Researcher: The nanobody covers a mostly helical surface, bordered by loops, on a helix-turn-helix domain-containing protein from Komagataeibacter.

The target, possibly one domain of that protein, is: MDIKPIRNDDDLDAAIAEVGRLMELNPERGSPDGDRLEVMADLVAAYEARHYPIGLPDPIDAILYRLEEKGMSRSQLCAEAGIAQSRLSDVLNRKRGLSMGMVRSFSRVLGLPADTLVQEYPVAAE

The starting nanobody is: QVQLQESGGGLVQPGGSLRLSCAASGTESNLYFAGWYRQAPGKERELVASIISGGRFKYAESVEGRFTISRDNVKNTLYLQMNSLKPEDTAMYYCRDNEYFSWGQGTQVTVSS

Folding the sequences together gives this model.
């Protein structure tokens, strides 16, 4: 029942092991073990976000997948986002980075999180 | 609210393979703490494979080396690759998001000749 901060990687290893143990018990939401799992998972995720950040999806891959999922054409995206087709093509082919205007527009039109879209990602220098 | 949809179950001969998928929707879930559970008739639901941190996985002893859990961040989908299937693997397989305590509806896996 003791819950402690995660201050180093040894604490993290112990916390991850406890998360694994609690998941095996398959606890109900709101039970003592369920509450403990929820808290321990939050602590693990917070520590890993600070020390071992997991990657958000690649911004270009996310845009392409969401277009496919919604059945939206590139022309339709351009029309709804108010951008030129050549500009979208350059961005999707990684010839140019996303502008902040595009981040705002694509977040609105495609429902993608801005945090995903503002990430650095490979862009061709050529 | 998180919704989970499993797919990929079916009938397969011993030694065969199946790949289960669990698509998460509801925008809150990233499947950071998630797992595959199974329930055979007359038995309790048991954890088979899990993601227990951003980079760590855990497997039940009975499936270790045969099953592989993975996650696709772009599709927000959890997978279970099941190889070298045995009749003992016959069960309803469920996906669970352990952060939101959400279950899928399950997909049946049947291993028999």
């Amino acid at each position: 029942m003791d819950i402690k901060p995660i201050r180093n990687d040894d604490d993290l290893d112990a916390a991850i092991a406890e998360v694994g143990r609690l998941m095996e018990l398959n606890p109900e939401r709101g039970s003592p073990d369920g509450d403990r799992l929820e808290v321990m998972a939050d602590l693990v995720a917070a520590y890993e976000a600070r020390h071992y950040p997991i990657g958000l999806p690649d911004p270009i891959d996310a845009i392409l997948y969401r277009l496919e999922e919604k059945g939206m054409s590139r022309s339709q995206l351009c029309a709804e986002a108010g951008i030129a087709q050549s500009r979208l093509s350059d961005v999707l082919n990684r010839k140019r980075g996303l502008s902040m205007g595009m981040v705002r527009s694509f977040s609105r039109v495609l429902g993608l999180p801005a945090d995903t879209l503002v990430q650095e990602y490979p862009v061709a220098a050529e | 609210q998180v919704q989970l949809q499993e797919s990929g179950g079916g009938l397969v001969q011993p030694g065969g393979s199946l790949r289960l998928s669990c698509a998460a929707s509801g925008t809150e879930s990233n499947l950071y703490f998630a797992g595959w559970y199974r329930q055979a008739p007359g038995k309790e639901r048991e954890l088979v494979a899990s993601i227990i941190s951003g980079g760590r996985f855990k497997y039940a002893e009975s499936v270790e080396g045969r099953f592989t859990i993975s996650r696709d961040n772009v599709k927000n989908t959890l997978y279970l690759q099941m190889n070298s299937l045995k009749p003992e693997d016959t069960a309803m397989y469920y996906c669970r998001d352990n952060e939101y305590f959400s279950w899928g509806q399950g997909t049946q896996v049947t291993v028999s000749s």

Modeller: Every structure here is computed, and every binding outcome is a prediction drawn from it, not a measurement. Residues are numbered sequentially along each chain, without an antibody numbering scheme. All substitutions are in the binder, and each candidate is compared with the working design, the best so far.

Researcher: Can the I52L candidate out-bind the starting design?

Modeller: No, it is predicted to fall short. In CDR2, I52 lies against the target's I16 and G20, where glycine leaves room for a close approach to the helix. With leucine, the binder has no reliable placement. The two side chains are equally large and nonpolar, so the position of the branch probably matters.

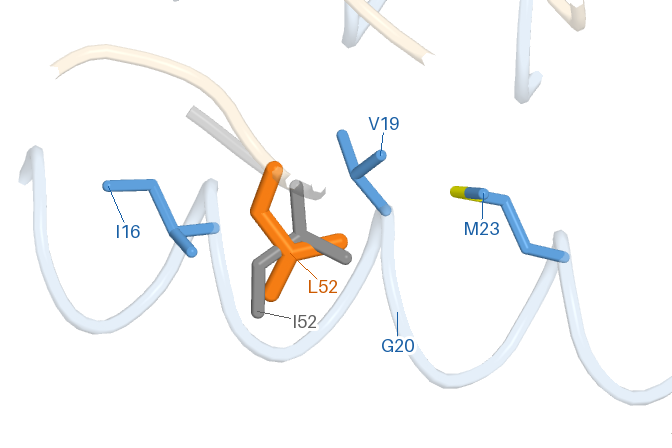
I52L near target I16, V19, G20 and M23, with the old side chain gray, the new one orange and target residues blue. Only one of the repeated predictions is pictured each time, with dashes for its possible hydrogen bonds; only those that persist from model to model count as bonds in the text.

Researcher: Should F33V, I52T, R56I and K58E go into affinity maturation?

Modeller: No, they are predicted to undermine binding badly. F33, in CDR1, covers the target's nonpolar V19, A41, V44 and A45, while CDR2's R56 and K58 form salt bridges with target D13 and E24. The substitutions shrink F33 and I52, remove one positive charge and reverse the other. No dependable complex emerges, and the blame cannot be divided.

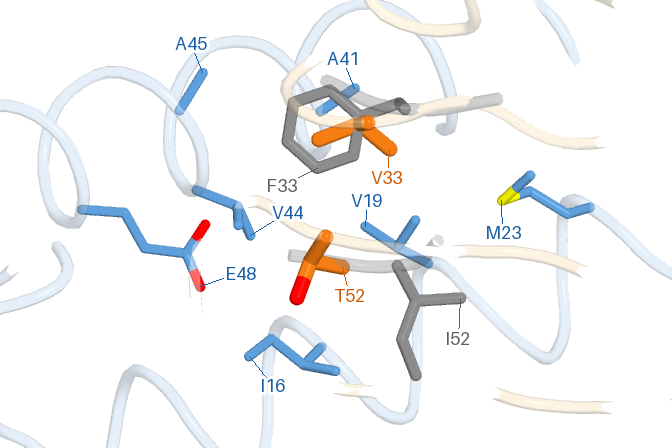
F33V and I52T with target I16, V19, A41, V44 and A45.

Researcher: Is R96N likely to make the binder stickier?

Modeller: No, likely less sticky. From CDR3, R96 hydrogen-bonds to the target's N26 and the backbone of P27. Asparagine keeps no lasting contact, probably because it is too short to reach that loop. The binder's framework L47 also loses touch with target M23.

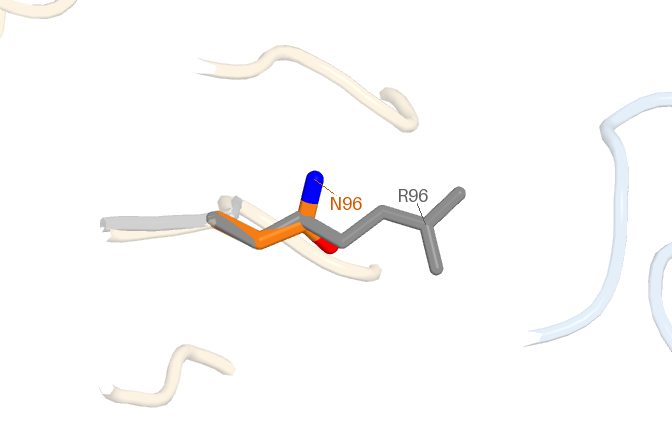
R96N, with the old binder laid onto the new pose and no target residue close enough to draw.

Researcher: Can a candidate with A34M, S50L, R56K and F101Q beat the working design?

Modeller: No, it is predicted to fall far short. Binder A34 grazes target M23, and S50 rests against it. In CDR3, F101 lies among the target's E28, R29, G34, L37 and E38. Glutamine gives up that aromatic ring, while lysine keeps the charge at 56. The candidate has no credible pose, and no single substitution can be held responsible.

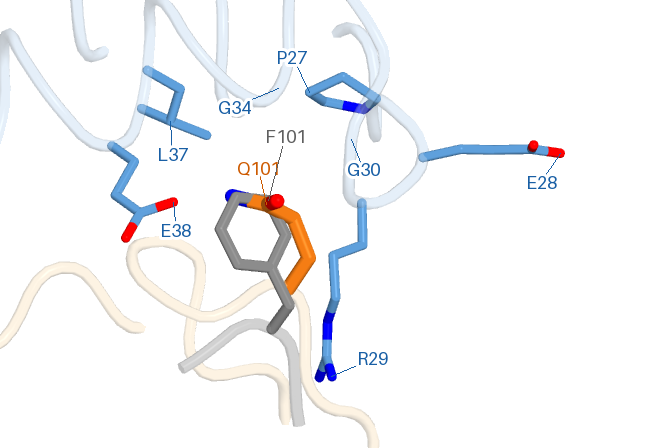
F101Q with target E28, R29, G34, L37 and E38.

Researcher: Is A34L worth including in affinity maturation?

Modeller: No, it seems to weaken predicted binding. Leucine at this CDR1 position only brushes target M23, as alanine does. Elsewhere, binder I52 gains target V19, N98 gains L37, and K75 gains a backbone hydrogen bond to Y65. However, binder Y32 loses its hydrogen bond to target E48. The extra bulk may shift the loop at that bond's expense.

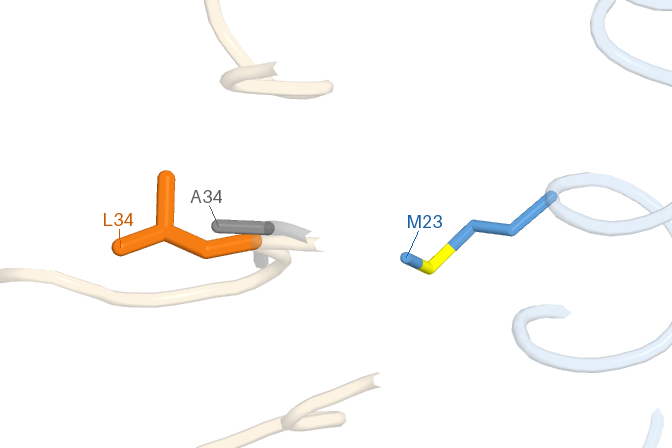
A34L beside target M23.

Researcher: Are Y32H, G54I, R56L and F101Y likely to add stickiness?

Modeller: No, the candidate is likely far less sticky. Binder Y32 touches target A45 and I54 and hydrogen-bonds to E48, which also bonds to the backbone of binder G54. Both of those partners of E48 change, R56 loses its charge and F101 gains a hydroxyl. The placement becomes too uncertain to show which matters most.

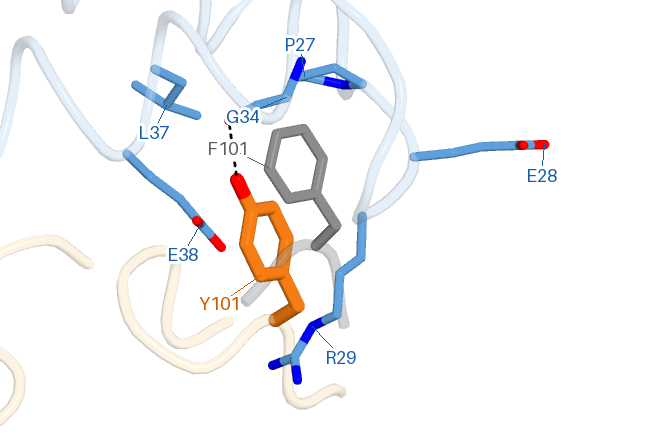
F101Y with target E28, R29, G34, L37 and E38.

Researcher: Can I52T alone out-bind the working design?

Modeller: No, the prediction puts it far behind, with no settled pose. Threonine keeps isoleucine's branching near the backbone, but is shorter and brings a hydroxyl toward target I16 and G20. Branching alone seems insufficient without the nonpolar bulk.

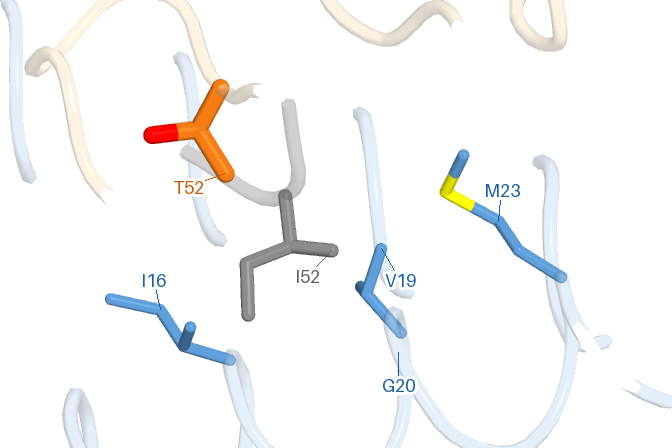
I52T laid onto the earlier design's pose, near target I16, V19, G20 and M23.

Researcher: Should Y32V, F33R, S53P and G54S go forward together?

Modeller: No, they are expected to damage binding severely. Binder S53 touches target I16 and, like Y32 and G54, hydrogen-bonds to target E48. Valine and proline lack the hydroxyls for such bonds, and arginine brings a charge to the nonpolar patch beneath F33. Any of these could explain why the complex cannot be modelled reliably.

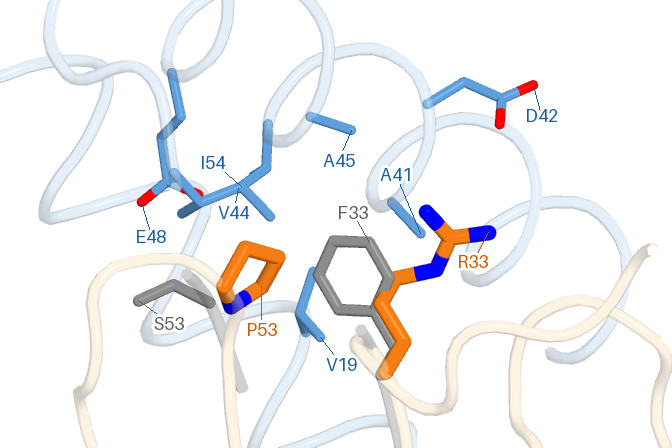
F33R and S53P laid onto the earlier design's pose, near target V19, A41, V44, A45 and E48.

Researcher: Is F33M likely to make the binder stickier?

Modeller: No, likely less sticky, and its position on the target is uncertain. Methionine is nonpolar but narrow and flexible. The patch formed by target V19, A41, V44 and A45 appears to suit phenylalanine's broad, rigid ring better.

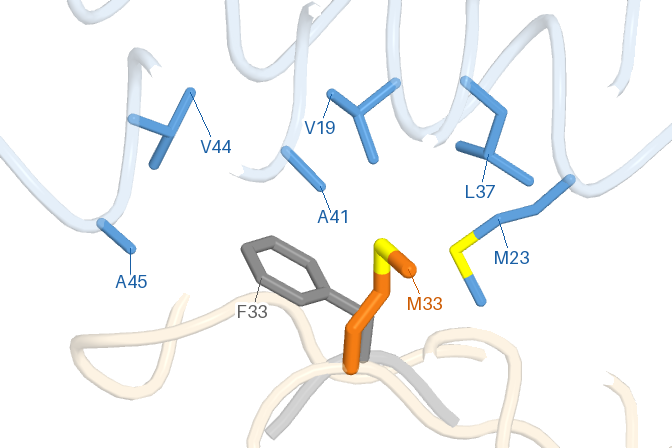
F33M with target V19, A41, V44 and A45.

Researcher: Can Y32R, A34P, S50L and Y100A together outdo the working design?

Modeller: No, they are predicted to fall well short. Arginine replaces the ring beside target A45 and I54, and proline constrains the backbone of CDR1. Leucine adds bulk near target M23, while alanine replaces a CDR3 tyrosine that only skims target R29. With no trustworthy pose, their effects cannot be separated.

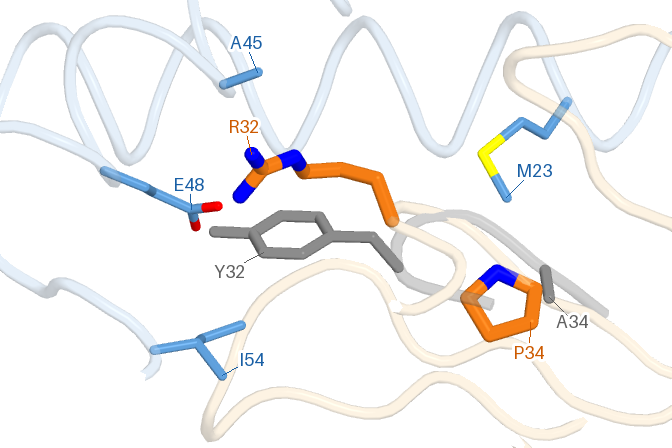
Y32R and A34P with target M23, A45, E48 and I54.

Researcher: Do Y32I, R96G, N98K and F101L belong in affinity maturation?

Modeller: No, they appear to undermine predicted binding heavily. The binder loses the Y32 hydroxyl that bonds to target E48, the R96 side chain that reaches N26 and P27, and the F101 ring. N98, which rests on target M23, becomes charged. No convincing complex forms, perhaps because CDR1 and CDR3 are disturbed together.

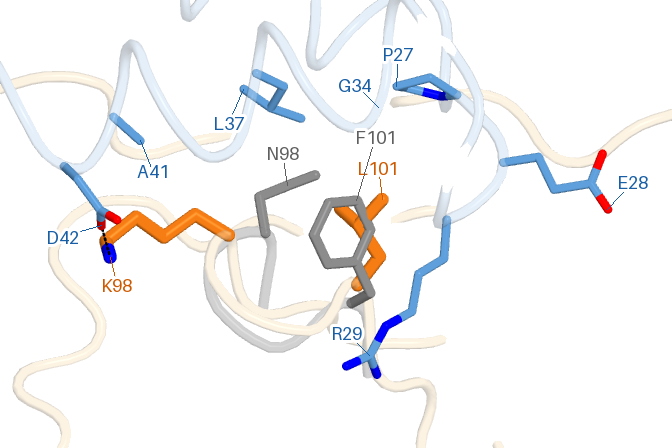
F101L and N98K with target E28, R29, G34, L37, A41 and D42.

Researcher: Is I51E likely to improve stickiness?

Modeller: No, the candidate is likely much less sticky and has no stable placement. Binder I51 hardly meets target M23, so contacts do not explain this. This residue usually faces a nanobody's core, where a charge could unsettle CDR2.

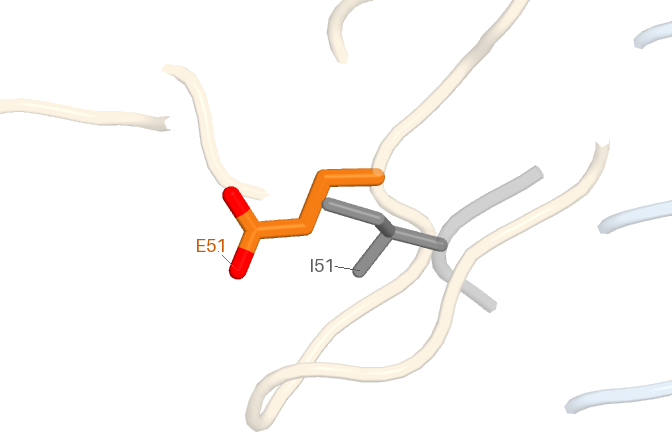
I51E, with no target residue close enough to draw.

Researcher: Can a candidate with G35V, I52T, G54N and F101Y bind better than the working design?

Modeller: No, it is predicted to trail by a wide margin. Valine adds bulk at binder G35, which lightly brushes target M23. Asparagine replaces the glycine bonded to target E48, and tyrosine adds a hydroxyl to the CDR3 ring. The pose is unresolved, but I52T has that effect alone, so this says little about the others.

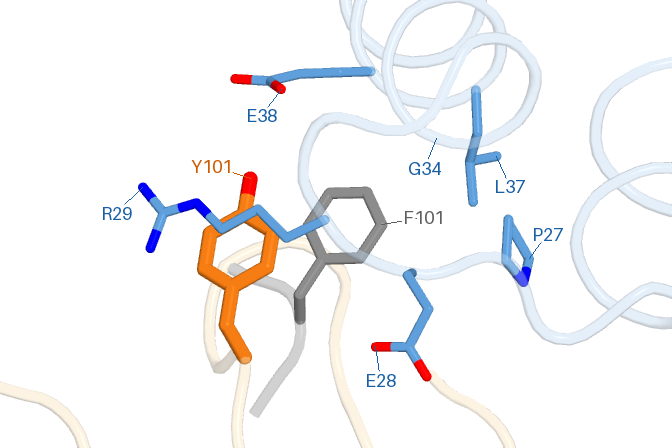
F101Y laid onto the earlier design's pose, near target E28, R29, G34, L37 and E38.

Researcher: Should I52M go into affinity maturation?

Modeller: No, it is predicted to weaken binding sharply, leaving no reliable pose. Methionine offers target I16 and G20 an unbranched, flexible chain. Taken with leucine and threonine, this suggests that the site needs both isoleucine's shape and its nonpolar character.

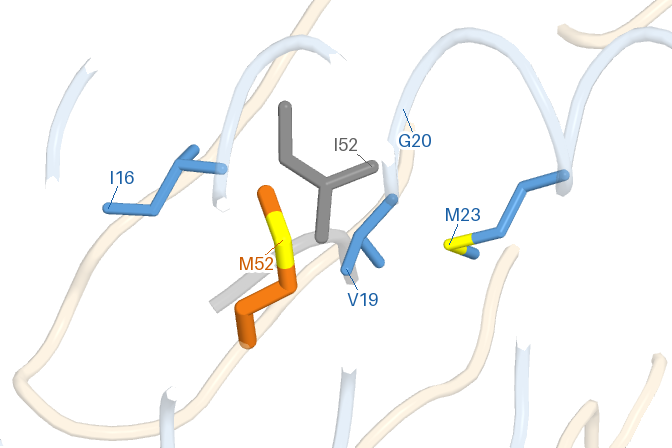
I52M with target I16, V19, G20 and M23.

Researcher: Are S53G, G54L, E99R and Y100E likely to make the binder stickier?

Modeller: Yes, likely stickier, and this becomes the working design. In CDR3, E99 sits near the like charge of target D42, whereas R99 forms a salt bridge with it. Binder E100 adds a backbone hydrogen bond to target R29. In CDR2, L54 keeps the backbone bond to target E48 and nestles against that residue and the target's Y52 and I54.

There are costs. G53 gives up serine's contacts with target I16 and E48, binder Y32 leaves target I54, and binder I52 trades target G20 for V19. Better charge pairing and added nonpolar contact plausibly outweigh these losses, though no substitution is isolated.

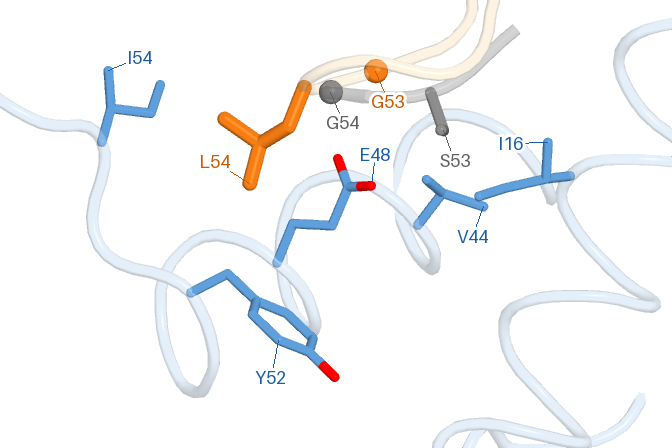
G54L and S53G with target I16, E48, Y52 and I54.

Researcher: Can F101R out-bind this new working design?

Modeller: No, it is predicted to fall short. Arginine hydrogen-bonds to the backbone of target P27 and G34 and still touches R29, but loses the ring's packing against E28, G34, L37 and E38. Binder R96 also loses its bond to target P27. The new polar bonds apparently do not make up for that, so F101 stays.

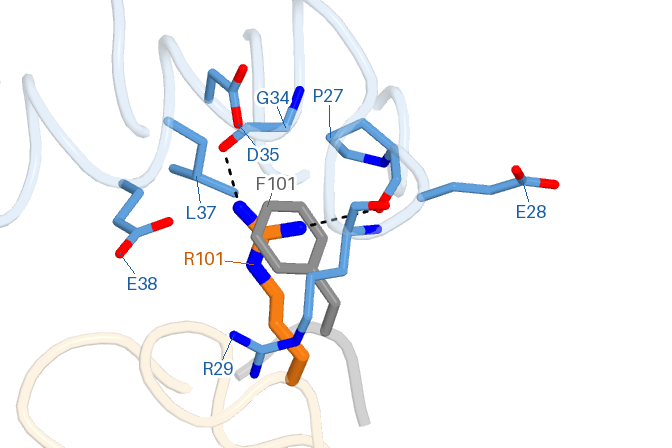
F101R with target P27, E28, R29, G34, L37 and E38.

Researcher: Should S50L by itself go into affinity maturation?

Modeller: Yes, it seems to boost predicted binding, and it joins the working design. By now, S50 in CDR2 only grazes target M23, whereas leucine settles against both G20 and M23. Binder F33 and I52 also reach M23 and I52 regains G20, although L47 loses M23. Leucine probably completes a nonpolar cluster around the methionine. The earlier candidates containing S50L carry other substitutions and a different background, which may mask its benefit.

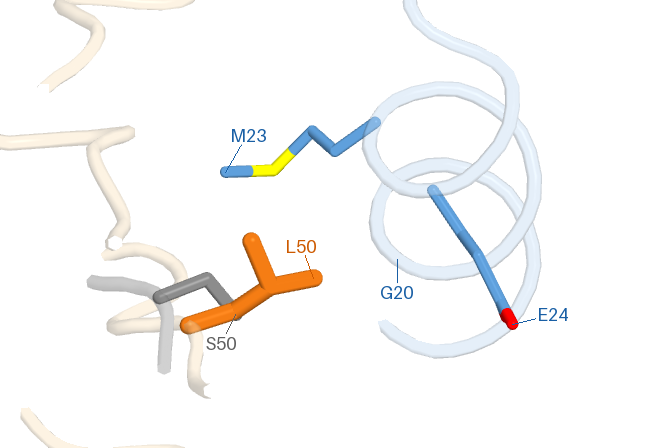
S50L with target G20, M23 and E24.

Researcher: Are Y32S, F33Y, L50S and I52N likely to give a stickier binder?

Modeller: No, likely a far less sticky one, with no dependable placement. Y32 loses its ring, and binder positions 33, 50 and 52 all become more polar where they surround target M23. That probably breaks up the nonpolar cluster, though the individual costs are unknown.

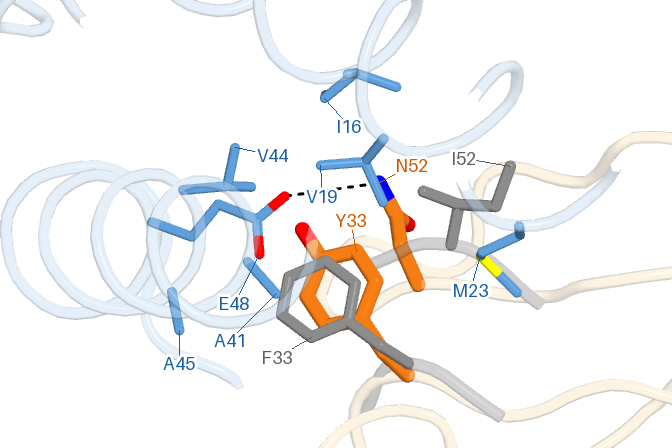
F33Y and I52N with target I16, V19, M23, A41, V44 and A45.

Researcher: Can a candidate with E28G, G55S, R56V and F57T out-bind the working design?

Modeller: Yes, it is predicted to, and all four are kept. Binder positions 28, 55 and 57 have no persistent target contact before or after. V56 still touches target I16 but gives up arginine's salt bridge with D13, while binder R99 gains packing and a salt bridge with target E38. That gain may contribute, as may altered loop shapes, but the contacts do not show which substitution helps.

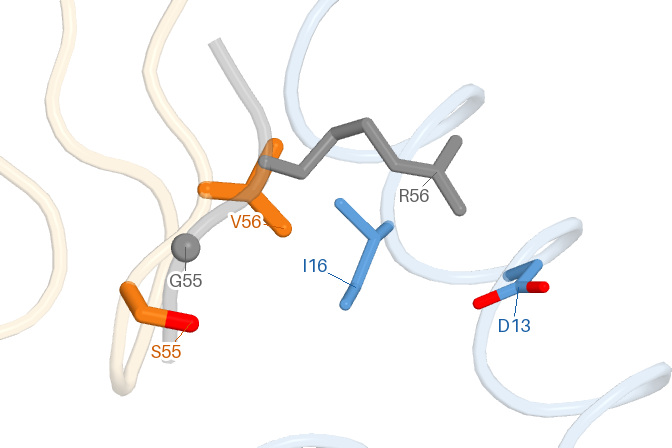
R56V and G55S near target D13 and I16.

Researcher: Which design comes out best overall?

Modeller: That candidate, with a confidently modelled interface and far better predicted binding than the start. It carries E28G, S50L, S53G, G54L, G55S, R56V, F57T, E99R and Y100E.

Its sequence is: QVQLQESGGGLVQPGGSLRLSCAASGTGSNLYFAGWYRQAPGKERELVALIIGLSVTKYAESVEGRFTISRDNVKNTLYLQMNSLKPEDTAMYYCRDNREFSWGQGTQVTVSS

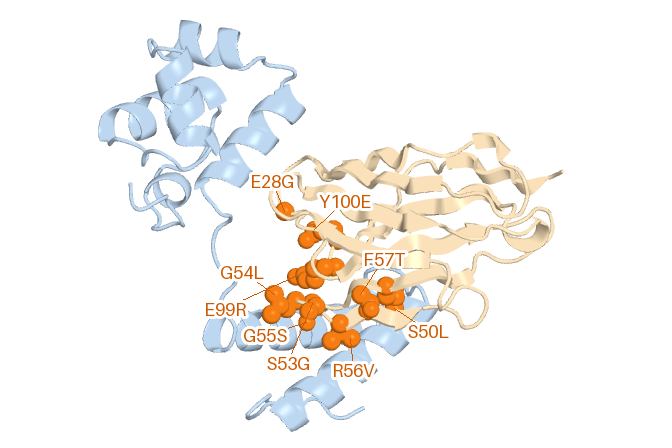
The whole final complex, with the target pale blue, the binder pale orange and side chains that differ from the start as orange spheres.

Researcher: What does this target want from a binder?

Modeller: The predictions favor a closely fitted nonpolar center, with binder F33, L50 and I52 around target M23 and the neighboring helical surface. Around it, they favor F101 against the target's E28, R29, G34 and L37, and the long R96 reaching N26 and P27. The best design also bonds to target E48 through Y32 and the backbone of L54, and meets the acidic E24, E38 and D42 with K58 and R99. Support for those choices comes from contacts and combined substitutions, so it is less direct. The salt bridge to target D13 appears dispensable.

The predictions argue against replacing I52 even with similar side chains, losing the rings at 33 or 101, shortening R96, putting leucine at 34 or placing a negative charge at 51.